A nanobody against an alkanesulfonate transporter ATP-binding protein

The target is the ATP-binding protein of a Marinobacterium alkanesulfonates ABC transporter, or possibly one domain of it. The site combines a charged helical face with neighbouring loops that carry a tryptophan.

Target sequence: MLELRLESKSFSRPVLGPLELRIEPGQRLALVGPSGCGKTTLLNIVAGLDTDFRGERIQTRESLCIAYMFQEPRLLPWRTVAQNLQLVGVATDEIEARLEEVGLDGIAALYPRQLSLGMARRVALARALAIKPDLLLLDEPLVSLDPETALKMRQLVKSLLDQRPWISLLLVSHDPEDARQLADECIYLTDQKVGVLLPSEEKTASAG

Starting nanobody: EVQLVESGGGLVQAGGSLRLSCVASGITIEGDAMAWYRQPPGNERDWVATIYDDRTFYADSVKGRFTVSRDNAKNTLYLQMNSLEPEDTATYYCWDTDRNIWGQGTLVTVSS

Predicted starting complex, target first:
């Protein structure tokens, strides 16, 4: 569905070097690497948000719907939870079903400032799924959550995606357990000055 | 009352065809992402096909044999099943993914 043939990406200095990434329909990929290795930059290029790079971004169909859940929930702070969902087309009579699906109840009238980080991410996940994406991008969806909250959120993400096998996933995470639980394949970015993909034999090491 | 009602199941010989219907009442399915699932005897539910807008998606096991469609004027979701095989034997369910509403299912039995 999407192929990226990246030659280079630079801001003030090089960030990403030569790499090739292919996402097939229903495929679940995890992108793993240390902080600062270009993971979010690569997500922005995949999302079509950053077009200033050398290489090609190729879609196999003209309409590719991408939902991007950023590391920080980007809920509109002056809008209620319900209004944040309505912005992406959720009908009023669908709001509670959408919230219940992400394990939230009775919060439709709250504002983002009244939510814990975990609650805000669940709302952002509900909003992302409500877009009806072909490709879901998750940027560090579990970071900065306590271990118990992170476990529950990971289980929720897995359950929602298992019910929707037609949705492709590209997950960015620093935690190998996220990749193991949520993805079918793991792609590693190096921790050098310029991010490149590690050789494929390392990603195929069957740790079981 | 809000409900989805599947129909069109039955007994069919291998190689045959069936068309399943899922009629919605109490809601309008236009604009919703609608899916078909199936539960083979003694197994978990497996995804079959999804439709939203003009986009359709199929599990590998049914690609080229099954076609999902809908008629918004009749508020009905369809699954055309061709070249049926014994492993297609299951109870088939429709699911409105936007509203999280499931139908009660219709049984399809494919005999060899």
């Amino acid at each position: 569905m999407l192929e990226l043939r990246l030659e280079s990406k630079s801001f003030s200095r090089p960030v990403l070097g030569p790499l090739e990434l292919r996402i097939e329909p229903g495929q679940r990929l995890a992108l793993v690497g240390p902080s600062g290795c270009g993971k979010t930059t690569l997500l922005n290029i995949v999302a079509g948000l950053d077009t200033d790079f050398r290489g090609e971004r190729i879609q196999t169909r003209e309409s590719l719907c991408i939902a991007y859940m950023f590391q920080e929930p980007r809920l509109l702070p002056w809008r209620t939870v319900a209004q944040n969902l309505q912005l992406v087309g959720v009908a009023t009579d669908e709001i509670e079903a959408r919230l219940e699906e992400v394990g939230l109840d009775g919060i439709a009238a709250l504002y983002p400032r009244q939510l814990s980080l975990g609650m805000a991410r669940r709302v952002a996940l509900a909003r992302a799924l409500a877009i009806k994406p072909d490709l879901l991008l998750l940027d560090e969806p579990l970071v900065s959550l306590d271990p118990e909250t992170a476990l529950k959120m990971r289980q929720l993400v897995k359950s929602l995606l298992d019910q929707r096998p037609w949705i492709s996933l590209l997950l960015v995470s620093h935690d190998p357990e996220d990749a193991r639980q949520l993805a079918d394949e793991c792609i590693y970015l190096t921790d050098q000055k310029v991010g490149v993909l590690l050789p494929s034999e390392e990603k195929t090491a069957s740790a079981g | 009352e809000v409900q989805l009602v599947e129909s069109g199941g039955g007994l069919v010989q291998a190689g045959g065809s069936l068309r399943l219907s899922c009629v919605a009442s109490g809601i309008t399915i236009e604009g919703d992402a609608m899916a078909w699932y199936r539960q083979p005897p003694g197994n978990e539910r497996d995804w079959v096909a999804t439709i939203y807008d003009d986009r359709t998606f199929y599990a590998d096991s049914v690609k080229g044999r099954f076609t999902v469609s809908r008629d918004n004027a009749k508020n009905t979701l369809y699954l055309q099943m061709n070249s049926l095989e014994p492993e297609d034997t299951a109870t088939y369910y429709c699911w409105d993914t936007d509203r999280n509403i499931w139908g009660q299912g219709t049984l399809v039995t494919v005999s060899s």

All structures and outcomes here come from computational prediction, not measurement. Numbering is sequential along each chain rather than following an antibody scheme. Every substitution is in the binder, and each step builds on the running best, initially the starting nanobody.

Step 1. Tyr52→Ala changes a CDR2 residue that lies against target Lys132 and hydrogen-bonds to Asp134 and the backbone of Lys132 and Pro133. Predicted affinity worsens sharply. No reliable binding pose emerges, probably because alanine supplies neither the ring nor the hydroxyl.

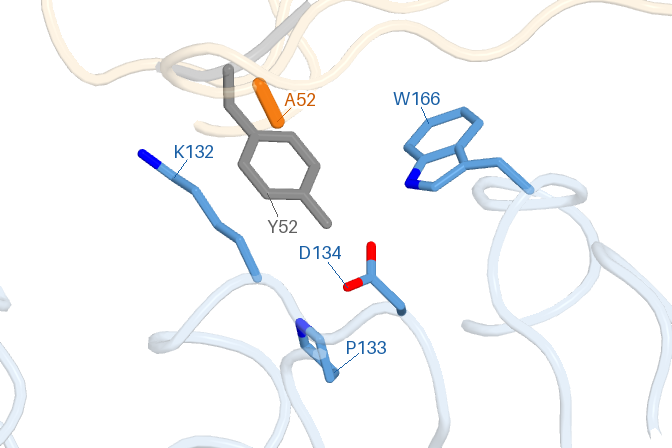
Tyr52→Ala, with the old side chain gray, the new one orange, and target Lys132, Pro133, Asp134 and Trp166 blue. These views use one predicted model apiece and draw its polar contacts as dashes; the description keeps to bonds found in a majority of the models.

Step 2. Arg55→Pro/Phe57→Val/Asp98→Glu alters, respectively, a salt bridge to target Asp134, a contact with Trp166, and salt bridges to Arg98 and Lys132. The prediction is much reduced binding. The binder's placement becomes uncertain; lost charge, lost aromatic surface or proline's backbone constraint could each contribute.

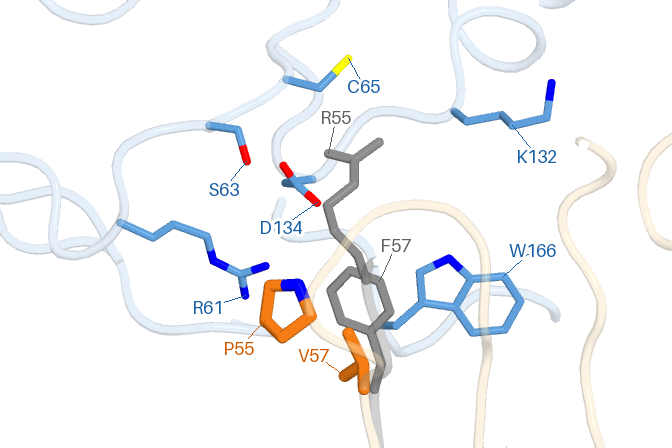
Arg55→Pro/Phe57→Val overlaid on the earlier pose, near target Lys132, Asp134 and Trp166.

Step 3. Phe57→Met changes only the CDR2 ring resting on target Trp166. Relative to the running best, the modelled association is far weaker. There is no dependable pose, suggesting that a flexible hydrophobic chain cannot replace the flat ring.

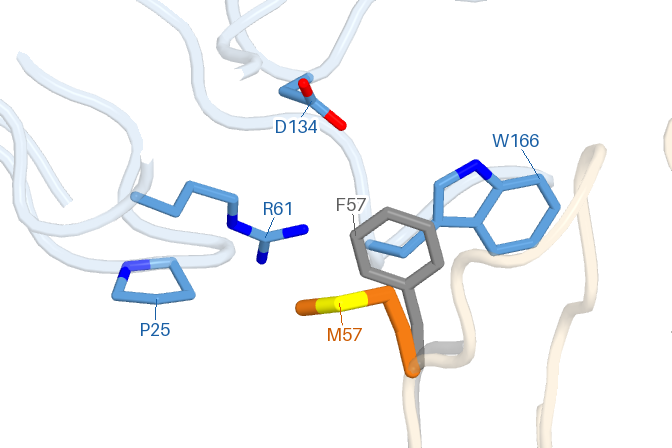
Phe57→Met overlaid on the earlier pose, near target Arg61, Asp134 and Trp166.

Step 4. Thr50→Leu enlarges another CDR2 residue touching target Trp166. The binder is predicted to underperform the running best by a wide margin. Its contacts cannot be assigned, but leucine may crowd the tryptophan.

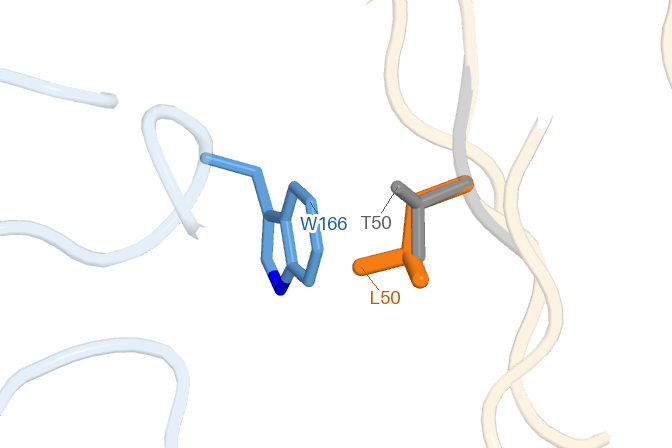
Thr50→Leu overlaid on the earlier pose, beside target Trp166.

Step 5. Thr97→Asp puts a negative charge at a CDR3 position that also touches target Trp166. I'd call it a large win for predicted binding, and it is carried forward. Binder Asp97 trades the tryptophan contact for salt bridges to target Arg98 and Arg164, which likely outweigh repulsion from nearby Glu101. Binder Tyr52 gains packing and a hydrogen bond with target Trp166, while binder Ala35 loses contact with it.

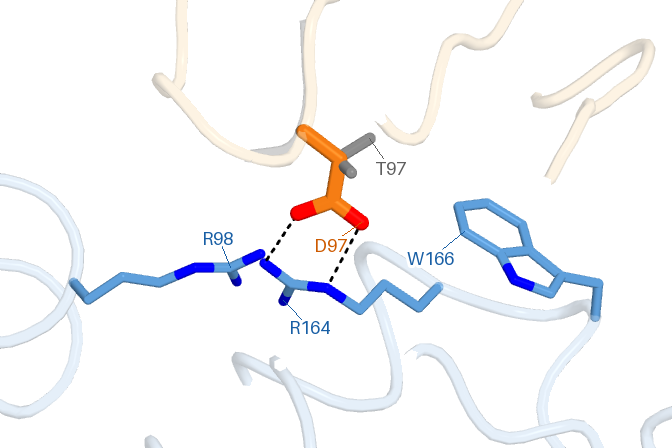
Thr97→Asp with target Arg98, Arg164 and Trp166.

Step 6. Asp32→Gln/Tyr52→Asn/Phe57→Asp removes a CDR1 charge near target Glu94 and both CDR2 rings on Trp166. Computed affinity falls steeply. No convincing complex forms in the prediction, plausibly because small polar side chains cover the tryptophan poorly.

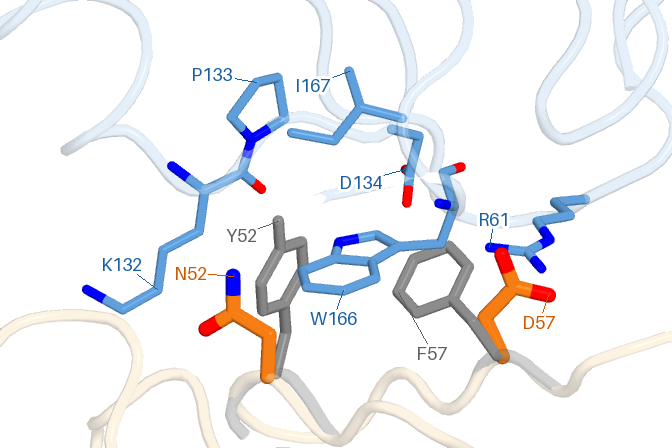
Tyr52→Asn/Phe57→Asp overlaid on the earlier pose, near target Arg61, Lys132 and Trp166.

Step 7. Gly31→Tyr/Tyr52→Met/Trp95→Gln replaces a glycine grazing target Lys132, the ring against Lys132 and Trp166, and a CDR3 ring against Gln163 and Arg164. Binding is predicted to be greatly reduced. The pose is unresolved, and either lost aromatic packing or added CDR1 bulk could be responsible.

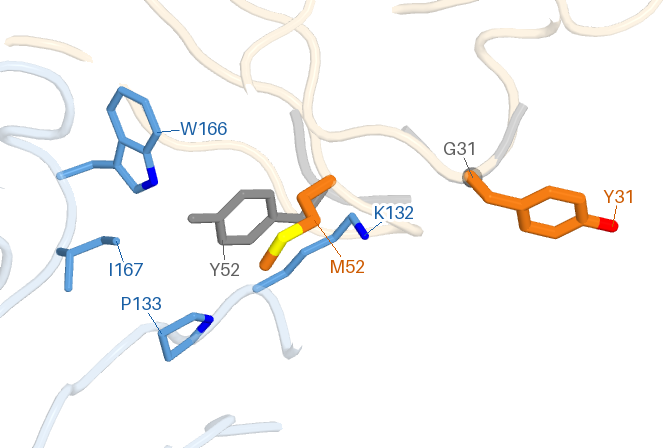
Gly31→Tyr/Tyr52→Met overlaid on the earlier pose, near target Lys132 and Trp166.

Step 8. Arg99→Ala shortens the CDR3 side chain that forms salt bridges with target Asp93 and Glu94. Against the running best, the predicted association weakens greatly. Alanine only brushes target Glu94 and Ala97, and binder Tyr52 shifts from target Trp166 to Asp134. Losing the charge pairing on the helix is the likely cause.

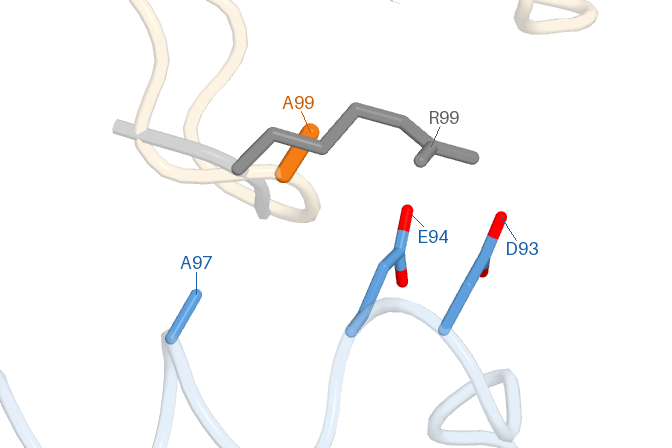
Arg99→Ala with target Asp93, Glu94 and Ala97.

Step 9. Gly31→Ser/Phe57→Tyr/Arg99→Tyr changes the glycine near target Lys132, the ring on Arg61 and Trp166, and the partner of Asp93 and Glu94. The modelled binder falls far short of the running best. It has no trustworthy pose; losing the arginine is a reasonable suspect, given step 8.

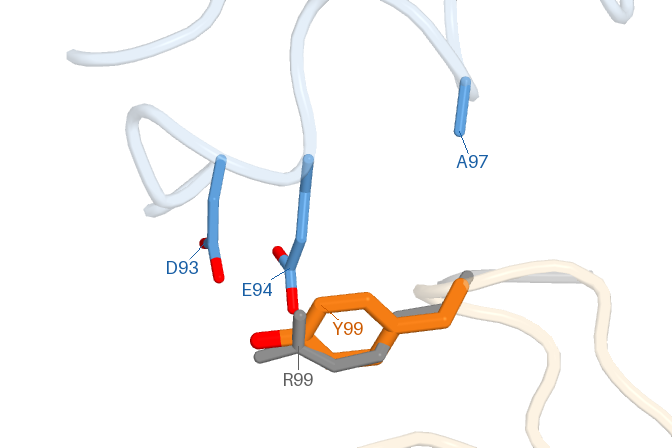
Arg99→Tyr overlaid on the earlier pose, near target Asp93, Glu94 and Ala97.

Step 10. Ile29→Ser/Phe57→Tyr/Arg99→Tyr repeats both tyrosine substitutions and changes a CDR1 residue with no consistent target contact. I'd call it a heavy loss for predicted binding. Placement is again uncertain, which points to the shared pair without separating their effects.

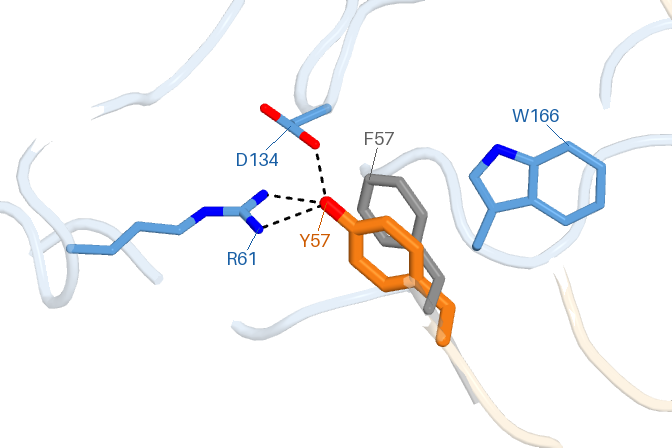
Phe57→Tyr with target Arg61, Asp134 and Trp166.

Step 11. Tyr52→Glu/Thr56→Gln/Phe57→Ile replaces both CDR2 rings on target Trp166, plus a threonine lacking any lasting contact. Expected affinity is much worse. No clear pose results, consistent with the earlier losses of either ring.

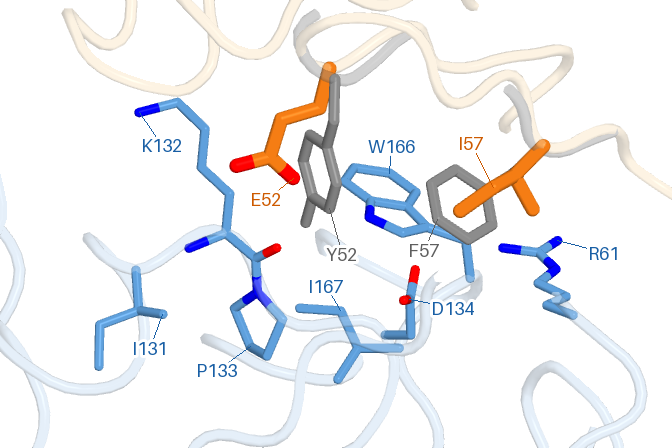
Tyr52→Glu/Phe57→Ile overlaid on the earlier pose, near target Arg61, Lys132, Asp134 and Trp166.

Step 12. Tyr52→Phe removes just the hydroxyl from a residue that contacts target Lys132 and Trp166 and hydrogen-bonds to the latter. The prediction is reduced binding. Phenylalanine stays against the lysine but loses the tryptophan. The penalty is smaller than alanine's in step 1, suggesting that ring and hydroxyl both contribute.

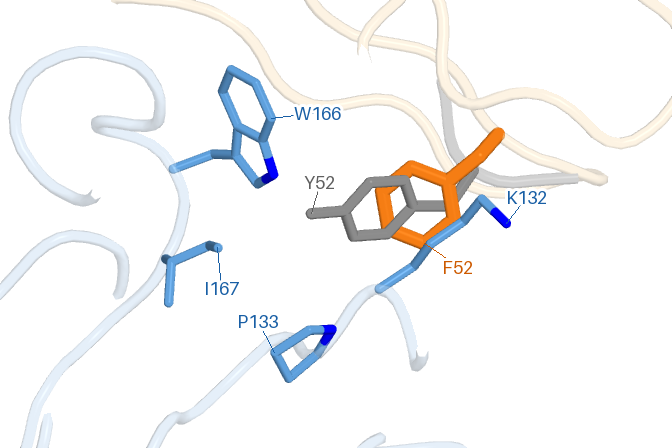
Tyr52→Phe with target Lys132, Pro133, Trp166 and Ile167.

Step 13. Asp98→Asn neutralises a CDR3 residue that pairs with target Arg98 and Lys132 but sits near the like charge of Glu94. Relative to the running best, the predicted association strengthens, and the substitution is kept. Binder Asn98 hydrogen-bonds to target Glu94 and Arg98, so an amide probably suits this mixed-charge patch better. Binder Gly31 and Asp53 pick up target Lys132, although binder Asp97 loses its bridge to target Arg98.

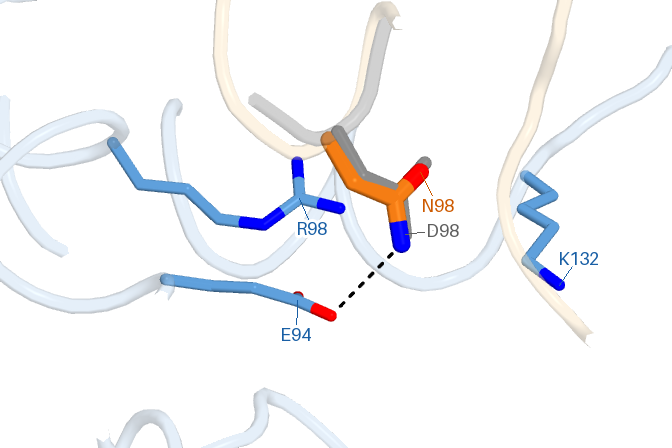
Asp98→Asn with target Glu94, Arg98 and Lys132.

Step 14. Asp32→Glu lengthens the CDR1 acid near target Glu94. The binder is predicted to perform about like the running best, which stays unchanged. The longer acid remains near target Glu94, presumably leaving the repulsion unrelieved, and binder Arg99 loses its bridge to that residue.

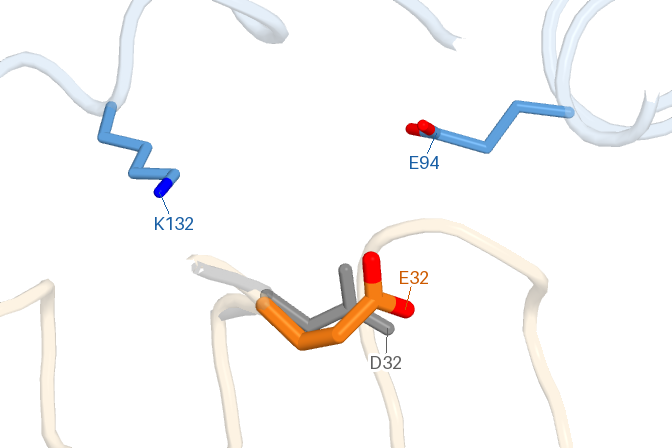
Asp32→Glu with target Glu94 and Lys132.

Step 15. Arg55→Ile/Trp95→Phe/Arg99→His changes the partner of target Asp134 and the Lys132 backbone, the ring on Gln163 and Arg164, and the partner of Asp93 and Glu94. I'd call it a major setback for predicted binding. The complex is poorly defined, perhaps because both acidic patches lose their arginines, though the smaller ring may also matter.

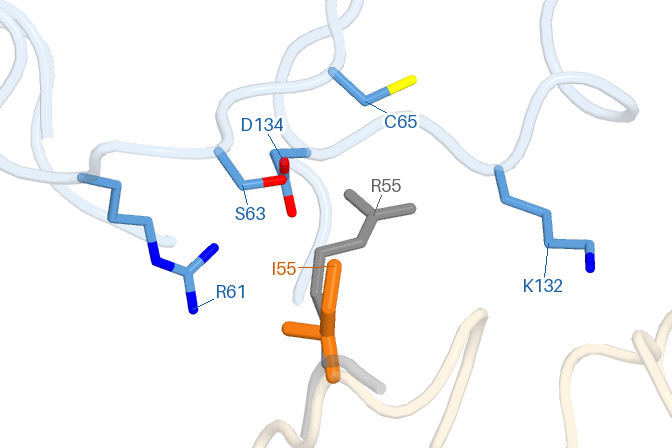
Arg55→Ile overlaid on the earlier pose, near target Ser63, Lys132 and Asp134.

Step 16. Glu30→Leu/Gly31→Ser/Asp32→Glu changes a CDR1 residue without regular target contact, a glycine whose backbone hydrogen-bonds to target Lys132, and the acid near Glu94. Predicted affinity improves, and all three are kept. Binder Glu32 now forms a salt bridge with target Lys132, the serine lightly touches target Glu94, and the leucine makes no consistent contact. Binder Asp97 regains target Arg98. Since Asp32→Glu alone is neutral, its new neighbours may reposition the loop so that the acid reaches the lysine.

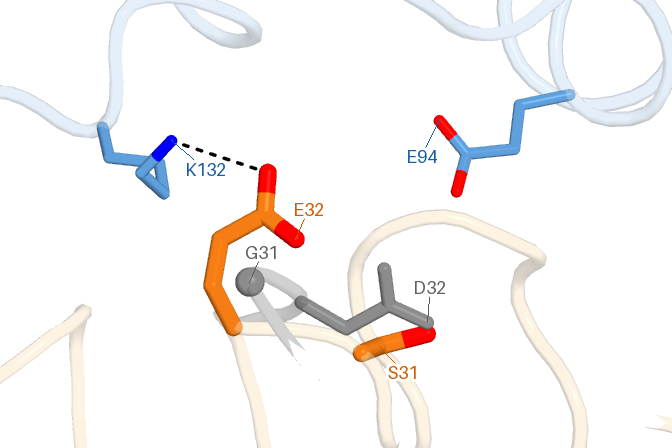
Gly31→Ser/Asp32→Glu with target Glu94 and Lys132.

The best design overall carries Glu30→Leu/Gly31→Ser/Asp32→Glu/Thr97→Asp/Asp98→Asn. Its interface is confidently modelled, and it is predicted to bind far better than the starting nanobody.

Final sequence: EVQLVESGGGLVQAGGSLRLSCVASGITILSEAMAWYRQPPGNERDWVATIYDDRTFYADSVKGRFTVSRDNAKNTLYLQMNSLEPEDTATYYCWDDNRNIWGQGTLVTVSS

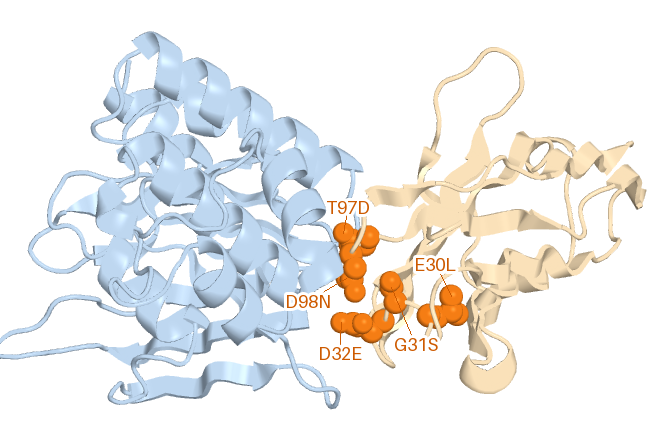
The final complex, with the target pale blue, the binder pale orange, and side chains that differ from the start as orange spheres.

The predictions favor a binder that surrounds target Trp166 and matches the charges nearby. Around the tryptophan they prefer binder Tyr52 with its hydroxyl, Phe57 rather than methionine, and Thr50 rather than leucine. In CDR3 they favor an acid at 97 facing target Arg98 and Arg164, a neutral amide at 98 between target Glu94 and Arg98, and arginine at 99 facing target Asp93 and Glu94. Binder Glu32 pairs with target Lys132, but only when accompanied by the neighbouring CDR1 substitutions.

The modelled interface also retains binder Arg55 against target Asp134 and binder Trp95 against target Gln163 and Arg164, with support from framework Tyr37 and Trp47, though none of these is tested alone. The predictions argue against removing the CDR2 rings, adding bulk at binder position 50, or taking the positive charge away from position 99.